Redesigning a nanobody against an ADF-H domain protein

The target is an ADF-H domain-containing protein from Dikarya.

Target sequence: MSSNLYTFSSVVLSNIKKFRFESIKSDSLQASIYKINKDSYEIEQEEIDDDDDIDSVELLVEELPDNQPRYIILSYPYKTNDNRLKTPLVLIYWIPPTTSQQYKMLYAGAVEIFRDKAGVNKLIKIEDEEEFESLDELIKD

Starting nanobody, numbered sequentially along the chain: EVQLVESGGGVVQPGGSLRLSCVASRILYDDDIFAWYRQTPGNQRDWLATIEGDSEIDYADSVKGRFTVSRDNAKNTVYLQMNSLRPEDTALYYCRDQDYDYWGQGTLVTVSS

Predicted starting complex, target first:
Amino acid sequence: MSSNLYTFSSVVLSNIKKFRFESIKSDSLQASIYKINKDSYEIEQEEIDDDDDIDSVELLVEELPDNQPRYIILSYPYKTNDNRLKTPLVLIYWIPPTTSQQYKMLYAGAVEIFRDKAGVNKLIKIEDEEEFESLDELIKD
Amino acid sequence: EVQLVESGGGVVQPGGSLRLSCVASRILYDDDIFAWYRQTPGNQRDWLATIEGDSEIDYADSVKGRFTVSRDNAKNTVYLQMNSLRPEDTALYYCRDQDYDYWGQGTLVTVSS
Repeated sequence: MSSNLYTFSSVVLSNIKKFRFESIKSDSLQASIYKINKDSYEIEQEEIDDDDDIDSVELLVEELPDNQPRYIILSYPYKTNDNRLKTPLVLIYWIPPTTSQQYKMLYAGAVEIFRDKAGVNKLIKIEDEEEFESLDELIKD
Repeated sequence: EVQLVESGGGVVQPGGSLRLSCVASRILYDDDIFAWYRQTPGNQRDWLATIEGDSEIDYADSVKGRFTVSRDNAKNTVYLQMNSLRPEDTALYYCRDQDYDYWGQGTLVTVSS
């Protein structure tokens, strides 16, 4: 099928699964960040110091590069119109404005495969840090 | 679209057992993740157990050894077997379908002497 170009190591697949299992245990915001190796086309998890928890949108934005895309699996707490708390998993497709054309093409080629492997139904493309301020509206939509 | 219907709650004495069921309105696949939670009035909901497939299972420490989660994909159903029930297990119990973030309306369990 589509897996001949891009690869997921067993470690990355295990980490995605672990994130899905662990995120379900809490109503807090949780995120994990992934990148593509431009030489090998391997999907890699972003290294974050010493199990730092990303538990807010502000912390998430601070971890994102200014000039390269990322995939983020995000468990986002919000309240529905009838005041029920939900924590859906969403895929954030981060593509900052200074991204090179090669990186844009690299990430565009893998986004649907990543969504499928991550088991996440909702994809939200974000191209500017200010768009993170509208996450409630983007996720409800 | 997807509905989850919990059942099996009721009133039971301490030390008793109940089996909760969560019936989904969709086909269950081995990579689907379901979870059980409980909530008492005025408190945050507590995660109890998570199941993916029939062998990827985790439990909260408070229920480990007393509660067992299982599933029957042929019946689109997830179960929570609750043994050695205590008064502090009194709560409204919910199931959750993580892939769609759907929640049931809950089934009430009352443990009282």

All structures and binding effects here are computed predictions, with no experimental measurements behind them.

Step 1 puts Asp31→Tyr + Glu52→Val + Asp101→Thr into the nanobody, and predicted affinity falls sharply. Originally, Asp31 grazes target Arg20, Glu52 forms a salt bridge with target Lys17, and Asp101 lies against target Lys86, Thr87 and Pro88. The variant cannot be placed reliably, and no single mutation can be blamed. The starting design remains the current lead.

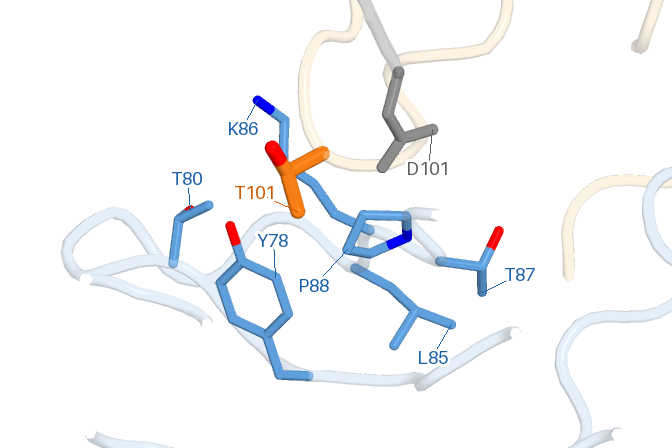
Asp101→Thr overlaid on the earlier pose near target Lys86, Thr87 and Pro88, with the old side chain gray, the new one orange and target residues blue. Throughout, dashed lines are the polar contacts of just the one model drawn; the text follows the consensus of the predictions, so the two can differ.

Step 2, Asp58→Ser in CDR2, brings a large predicted loss, again without a dependable pose. Asp58 pairs with target Lys25 while sitting near the negative target Glu22. Serine is short and uncharged, so the result suggests that the salt bridge outweighs any repulsion.

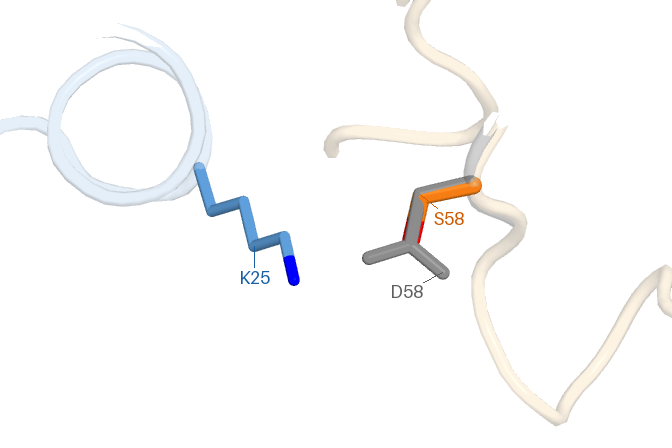
Asp58→Ser overlaid on the earlier pose, beside target Lys25.

With Thr50→Met in step 3, predicted affinity rises. Both side chains rest on Phe21 and Ile24 of a target helix, but the longer, more hydrophobic methionine probably fills this CDR2 position better. Nanobody Trp47 also reaches target Ile24, although Ala35 loses touch with it. This variant becomes the current lead.

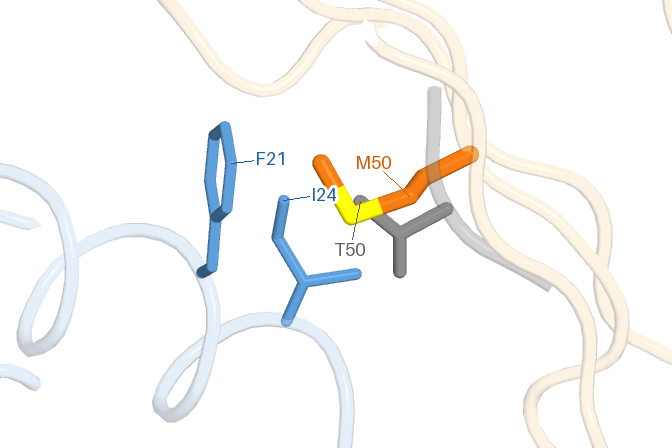
Thr50→Met with target Phe21 and Ile24.

Step 4 tries Asp31→Asn, and predicted affinity is essentially unchanged. Neither version of this CDR1 residue holds a steady contact with the target here, which may explain why removing the charge matters little. The mutation is not kept.

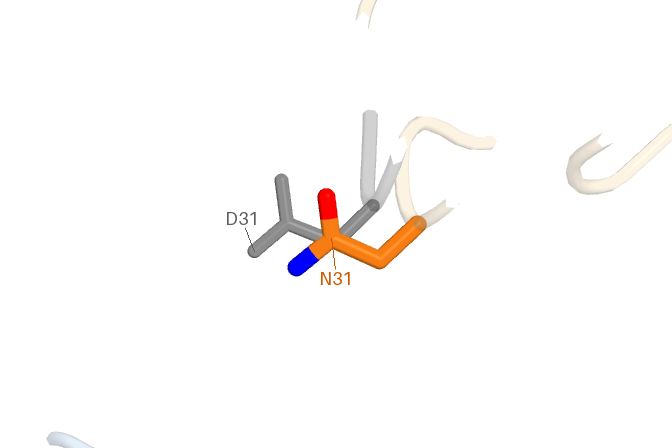
Asp31→Asn, with no target residue near enough to be drawn.

Asp99→Phe, in step 5, gives a large predicted gain. This CDR3 residue gives up a salt bridge with target Arg20 and a backbone hydrogen bond to target Asn121, and instead lies across the target loop of Gly119, Val120 and Asn121. Nanobody Ala35 and Arg96 now touch target Ile24 as well. Burying a nonpolar surface against the loop seems worth more than the charge pair, which must compete with water. Phe99 joins Met50 in the current lead.

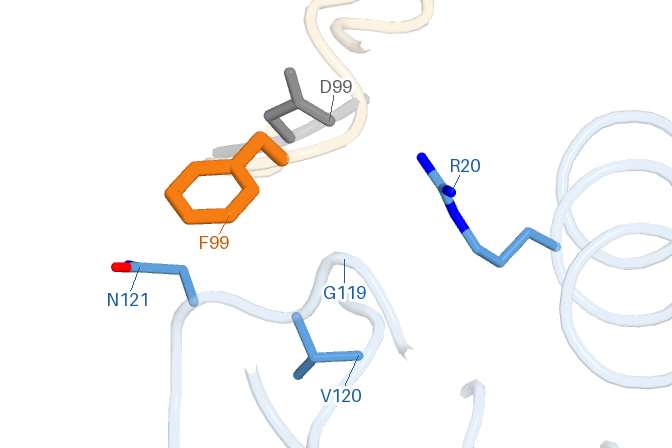
Asp99→Phe among target Arg20, Gly119, Val120 and Asn121.

Step 6 combines Asp31→Asn + Glu52→Leu + Asp58→Glu, and the result is expected to be a stronger binder. Where Asp31 only brushed target Arg20, Asn31 hydrogen-bonds to it and to the backbone of target Asp116. Leu52 trades the salt bridge to target Lys17 for packing against that lysine and Phe21. Glu58 preserves the pairing with target Lys25, and its longer chain also reaches Phe21. Any of these could contribute, though Asn31 alone made no difference in an earlier background. All three are carried forward.

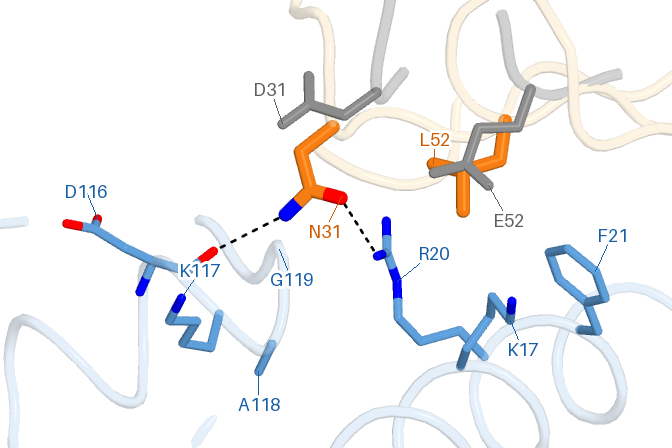
Glu52→Leu and Asp31→Asn near target Lys17, Arg20, Phe21 and Asp116.

In step 7, Asp101→Thr ranks lower than the current lead. Threonine retains the hydrogen bond to the backbone of target Thr87 and packs there, but lacks aspartate's contacts with the flanking Lys86 and Pro88. Farther away, Asn31 loses some of its hydrogen bonding and nanobody Arg45 its salt bridge to target Asp27, suggesting a wider shift in fit.

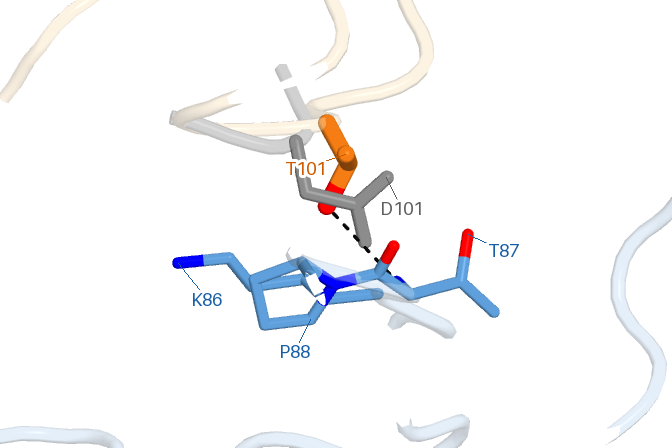
Asp101→Thr by target Lys86, Thr87 and Pro88, with the old binder overlaid on the new pose.

Step 8 makes Asp101→Leu, and predicted affinity is far lower. Leucine sits against target Lys86, Thr87 and Pro88, but the position's hydrogen bonds disappear, as does the one from nanobody Arg96 to the Thr87 backbone. This stretch of the target appears to need polar partners, which packing alone cannot replace.

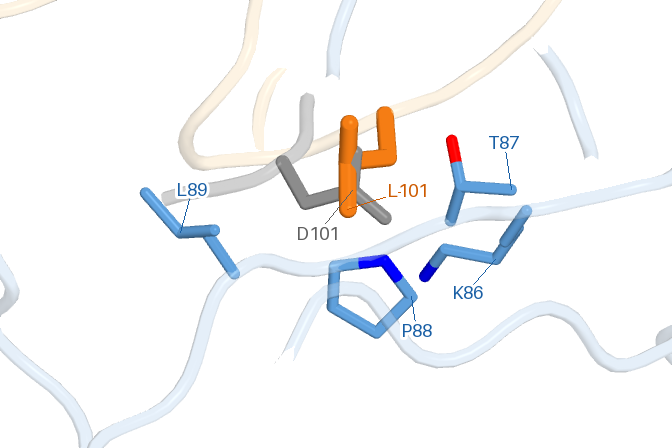
Asp101→Leu alongside target Lys86, Thr87, Pro88 and Leu89.

Asn31→Val + Ile33→Leu + Tyr100→Trp produces a predicted loss in step 9. Leu33 touches the same helix residues as isoleucine, and Trp100 meets target Asn121 as tyrosine did. Val31 keeps the backbone hydrogen bond to target Arg20, but its side chain cannot bond to Arg20 or target Asp116. That is a plausible cause, though this step does not isolate it.

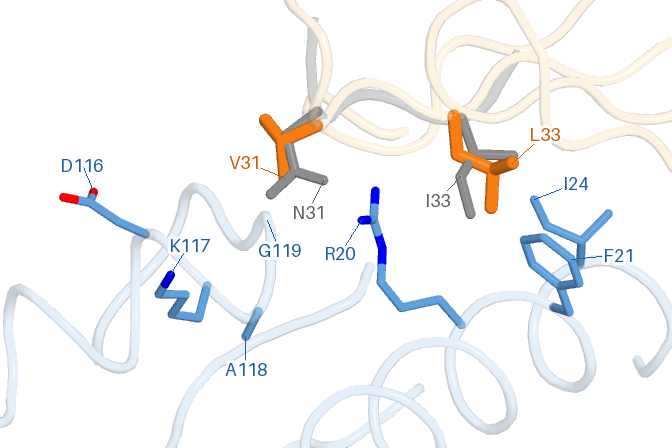
Ile33→Leu and Asn31→Val with target Arg20, Phe21, Ile24 and Asp116.

Step 10 introduces Arg96→Tyr + Phe99→Glu + Tyr100→Leu, and predicted affinity falls steeply. Tyr96 still contacts target Ile24 and Thr87, but misses arginine's hydrogen bond to the Thr87 backbone. Glu99 and Leu100 hardly reach the target loop around Asn121 that the aromatic rings covered. CDR3 probably suffers from loosening at both sites together.

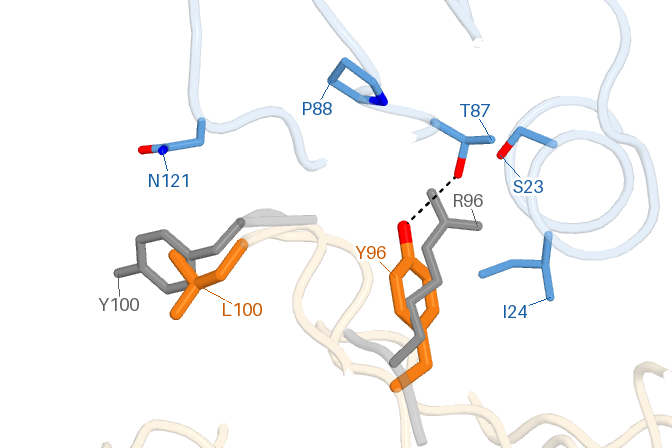
Arg96→Tyr and Tyr100→Leu near target Ile24, Thr87 and Asn121.

The step 11 variant, Asn31→Leu + Ile33→Thr + Phe99→Thr, is expected to be a much weaker binder. Leu31 lacks asparagine's side-chain hydrogen bonds. Thr33 bonds to target Arg20 but leaves Phe21, and Thr99 only skims the target loop where phenylalanine lay. The new polar contact apparently cannot repay these combined losses.

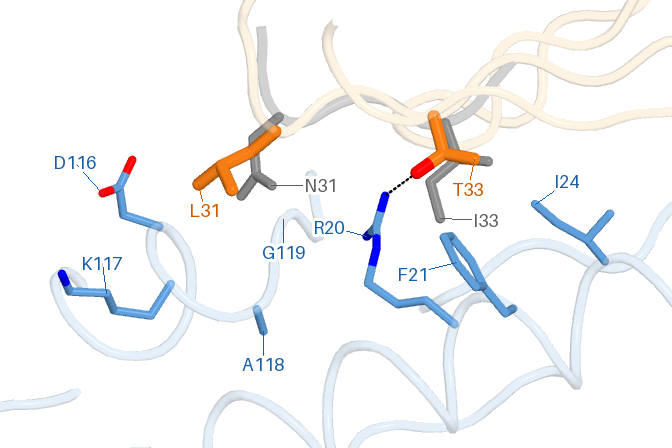
Asn31→Leu and Ile33→Thr beside target Arg20, Phe21, Ile24 and Asp116.

For Tyr29→Arg + Leu52→Asp + Arg96→Phe, step 12, predicted affinity is lower. Position 29 has little contact either way, and Asp52 restores a salt bridge to target Lys17. Phe96 stays on target Ile24 but cannot hydrogen-bond to target Thr87, while nanobody Arg45 lets go of target Asp27 and Leu85. Those lost contacts may account for the decline.

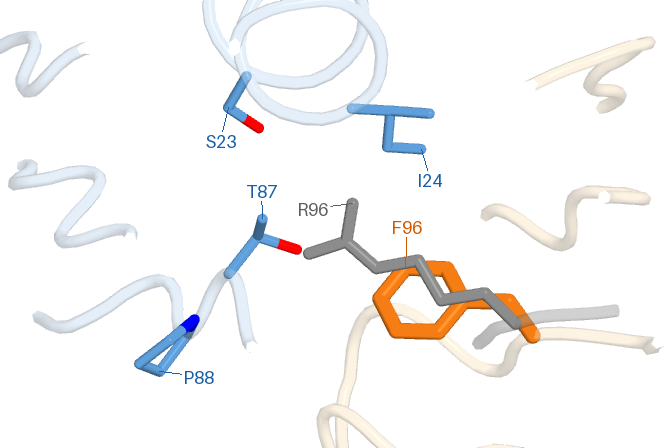
Arg96→Phe with target Ser23, Ile24, Thr87 and Pro88.

Step 13, Ile33→Val, ranks about level with the current lead. The shorter side chain no longer reaches target Arg20 but still covers Phe21 and Ile24, which suggests that those hydrophobic contacts matter more. Ile33 stays.

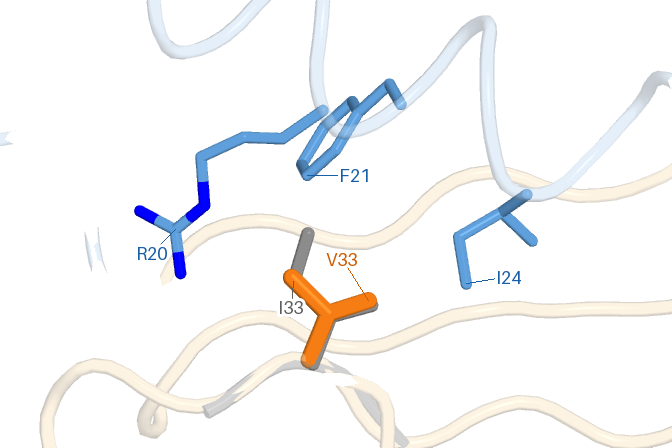
Ile33→Val facing target Arg20, Phe21 and Ile24.

Predicted affinity holds steady when step 14 makes Phe99→Leu. Leucine loses target Gly119 but remains against Val120 and Asn121. A sizeable hydrophobic side chain seems sufficient here, with or without a ring. The current lead keeps Phe99.

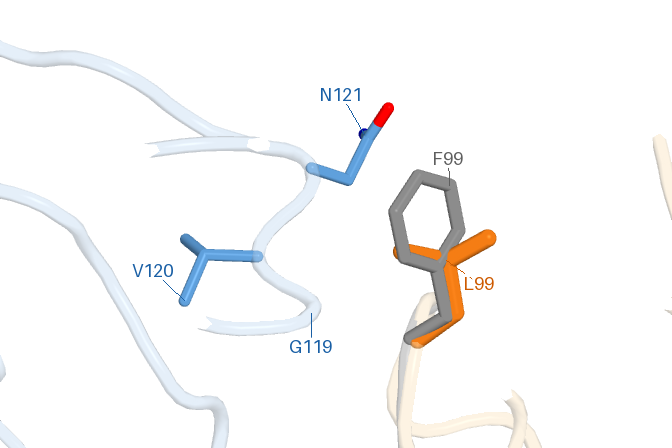
Phe99→Leu next to target Gly119, Val120 and Asn121.

In step 15, Ile33→Leu yields neither a clear predicted gain nor a loss, and is not adopted. Both isomers contact target Arg20, Phe21 and Ile24. This tolerance points to Val31, Trp100 or the combination as the source of the loss in step 9.

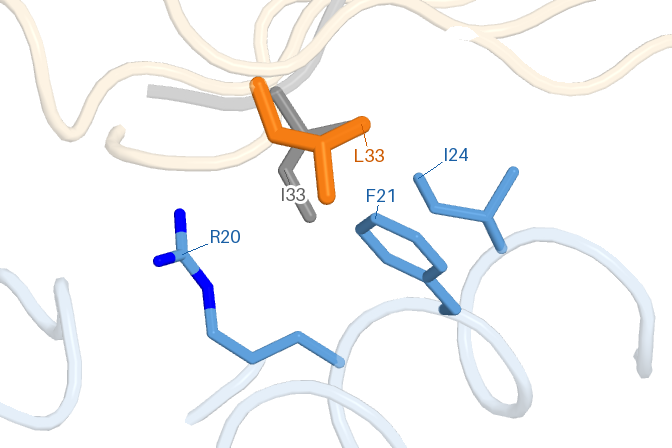
Ile33→Leu against target Arg20, Phe21 and Ile24.

Step 16 tests Asn31→Gln + Arg96→Gln + Asp101→Val, which ranks far lower. Gln31 retains only the backbone bond to target Arg20, despite sharing asparagine's amide. Gln96 gives up arginine's hold on target Ile24 and Thr87, and Val101 no longer bonds to the Thr87 backbone. Stripping Thr87 of these polar partners is likely a part of the cost.

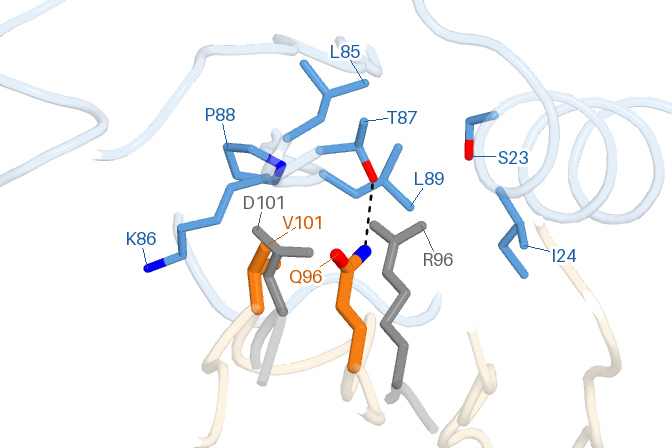
Asp101→Val and Arg96→Gln around target Ile24, Lys86, Thr87 and Pro88.

With Asp32→Trp + Arg96→Val + Phe99→Leu in step 17, the predicted loss is large. No trustworthy pose emerges, so new contacts cannot explain it. Since Leu99 was tolerated alone, suspicion falls on removing Arg96's bonds to target Thr87, or on placing a bulky ring where Asp32 scarcely met target Arg20.

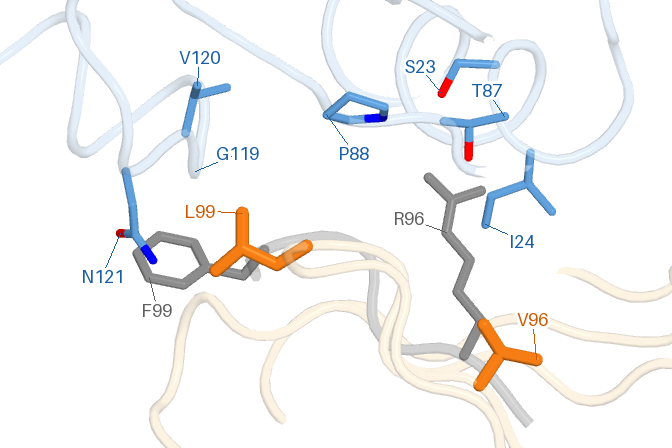
Phe99→Leu and Arg96→Val overlaid on the earlier pose, near target Ile24, Thr87, Val120 and Asn121.

The best design is the one from step 6, carrying Asp31→Asn + Thr50→Met + Glu52→Leu + Asp58→Glu + Asp99→Phe. Its predicted affinity is far higher than the starting nanobody's, and its interface is modelled with confidence.

Final sequence: EVQLVESGGGVVQPGGSLRLSCVASRILYDNDIFAWYRQTPGNQRDWLAMILGDSEIEYADSVKGRFTVSRDNAKNTVYLQMNSLRPEDTALYYCRDQFYDYWGQGTLVTVSS

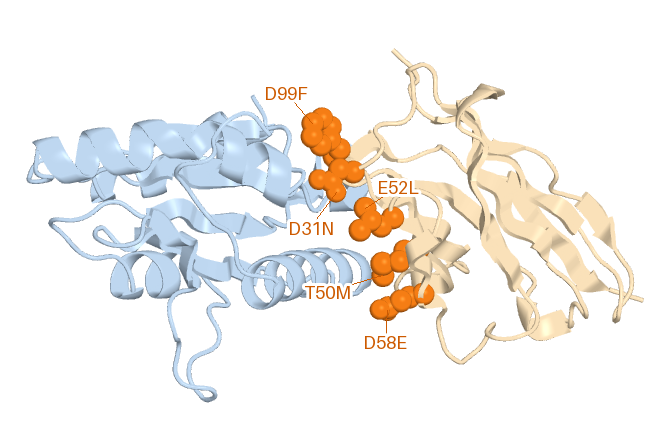
The final complex, with the target pale blue, the nanobody pale orange and the mutated side chains as orange spheres.

The predictions favor a binder that covers two target patches with hydrophobic side chains. On the helix, target Phe21 and Ile24 suit methionine at binder position 50 and isoleucine, leucine or valine at 33, with Leu52 alongside on Phe21. The target loop from Gly119 to Asn121 suits phenylalanine or leucine at binder position 99, the site of the largest predicted gain.

Around these patches, the predictions favor specific polar partners: an acidic residue at 58 for target Lys25, Arg96 and Asp101 for target Thr87, and probably Asn31 for target Arg20 and Asp116. They argue against serine at 58, threonine or leucine at 101, and acidic or small polar residues at 99. Replacing Arg96 or Asn31 also looks costly, although that evidence comes only from combined mutations.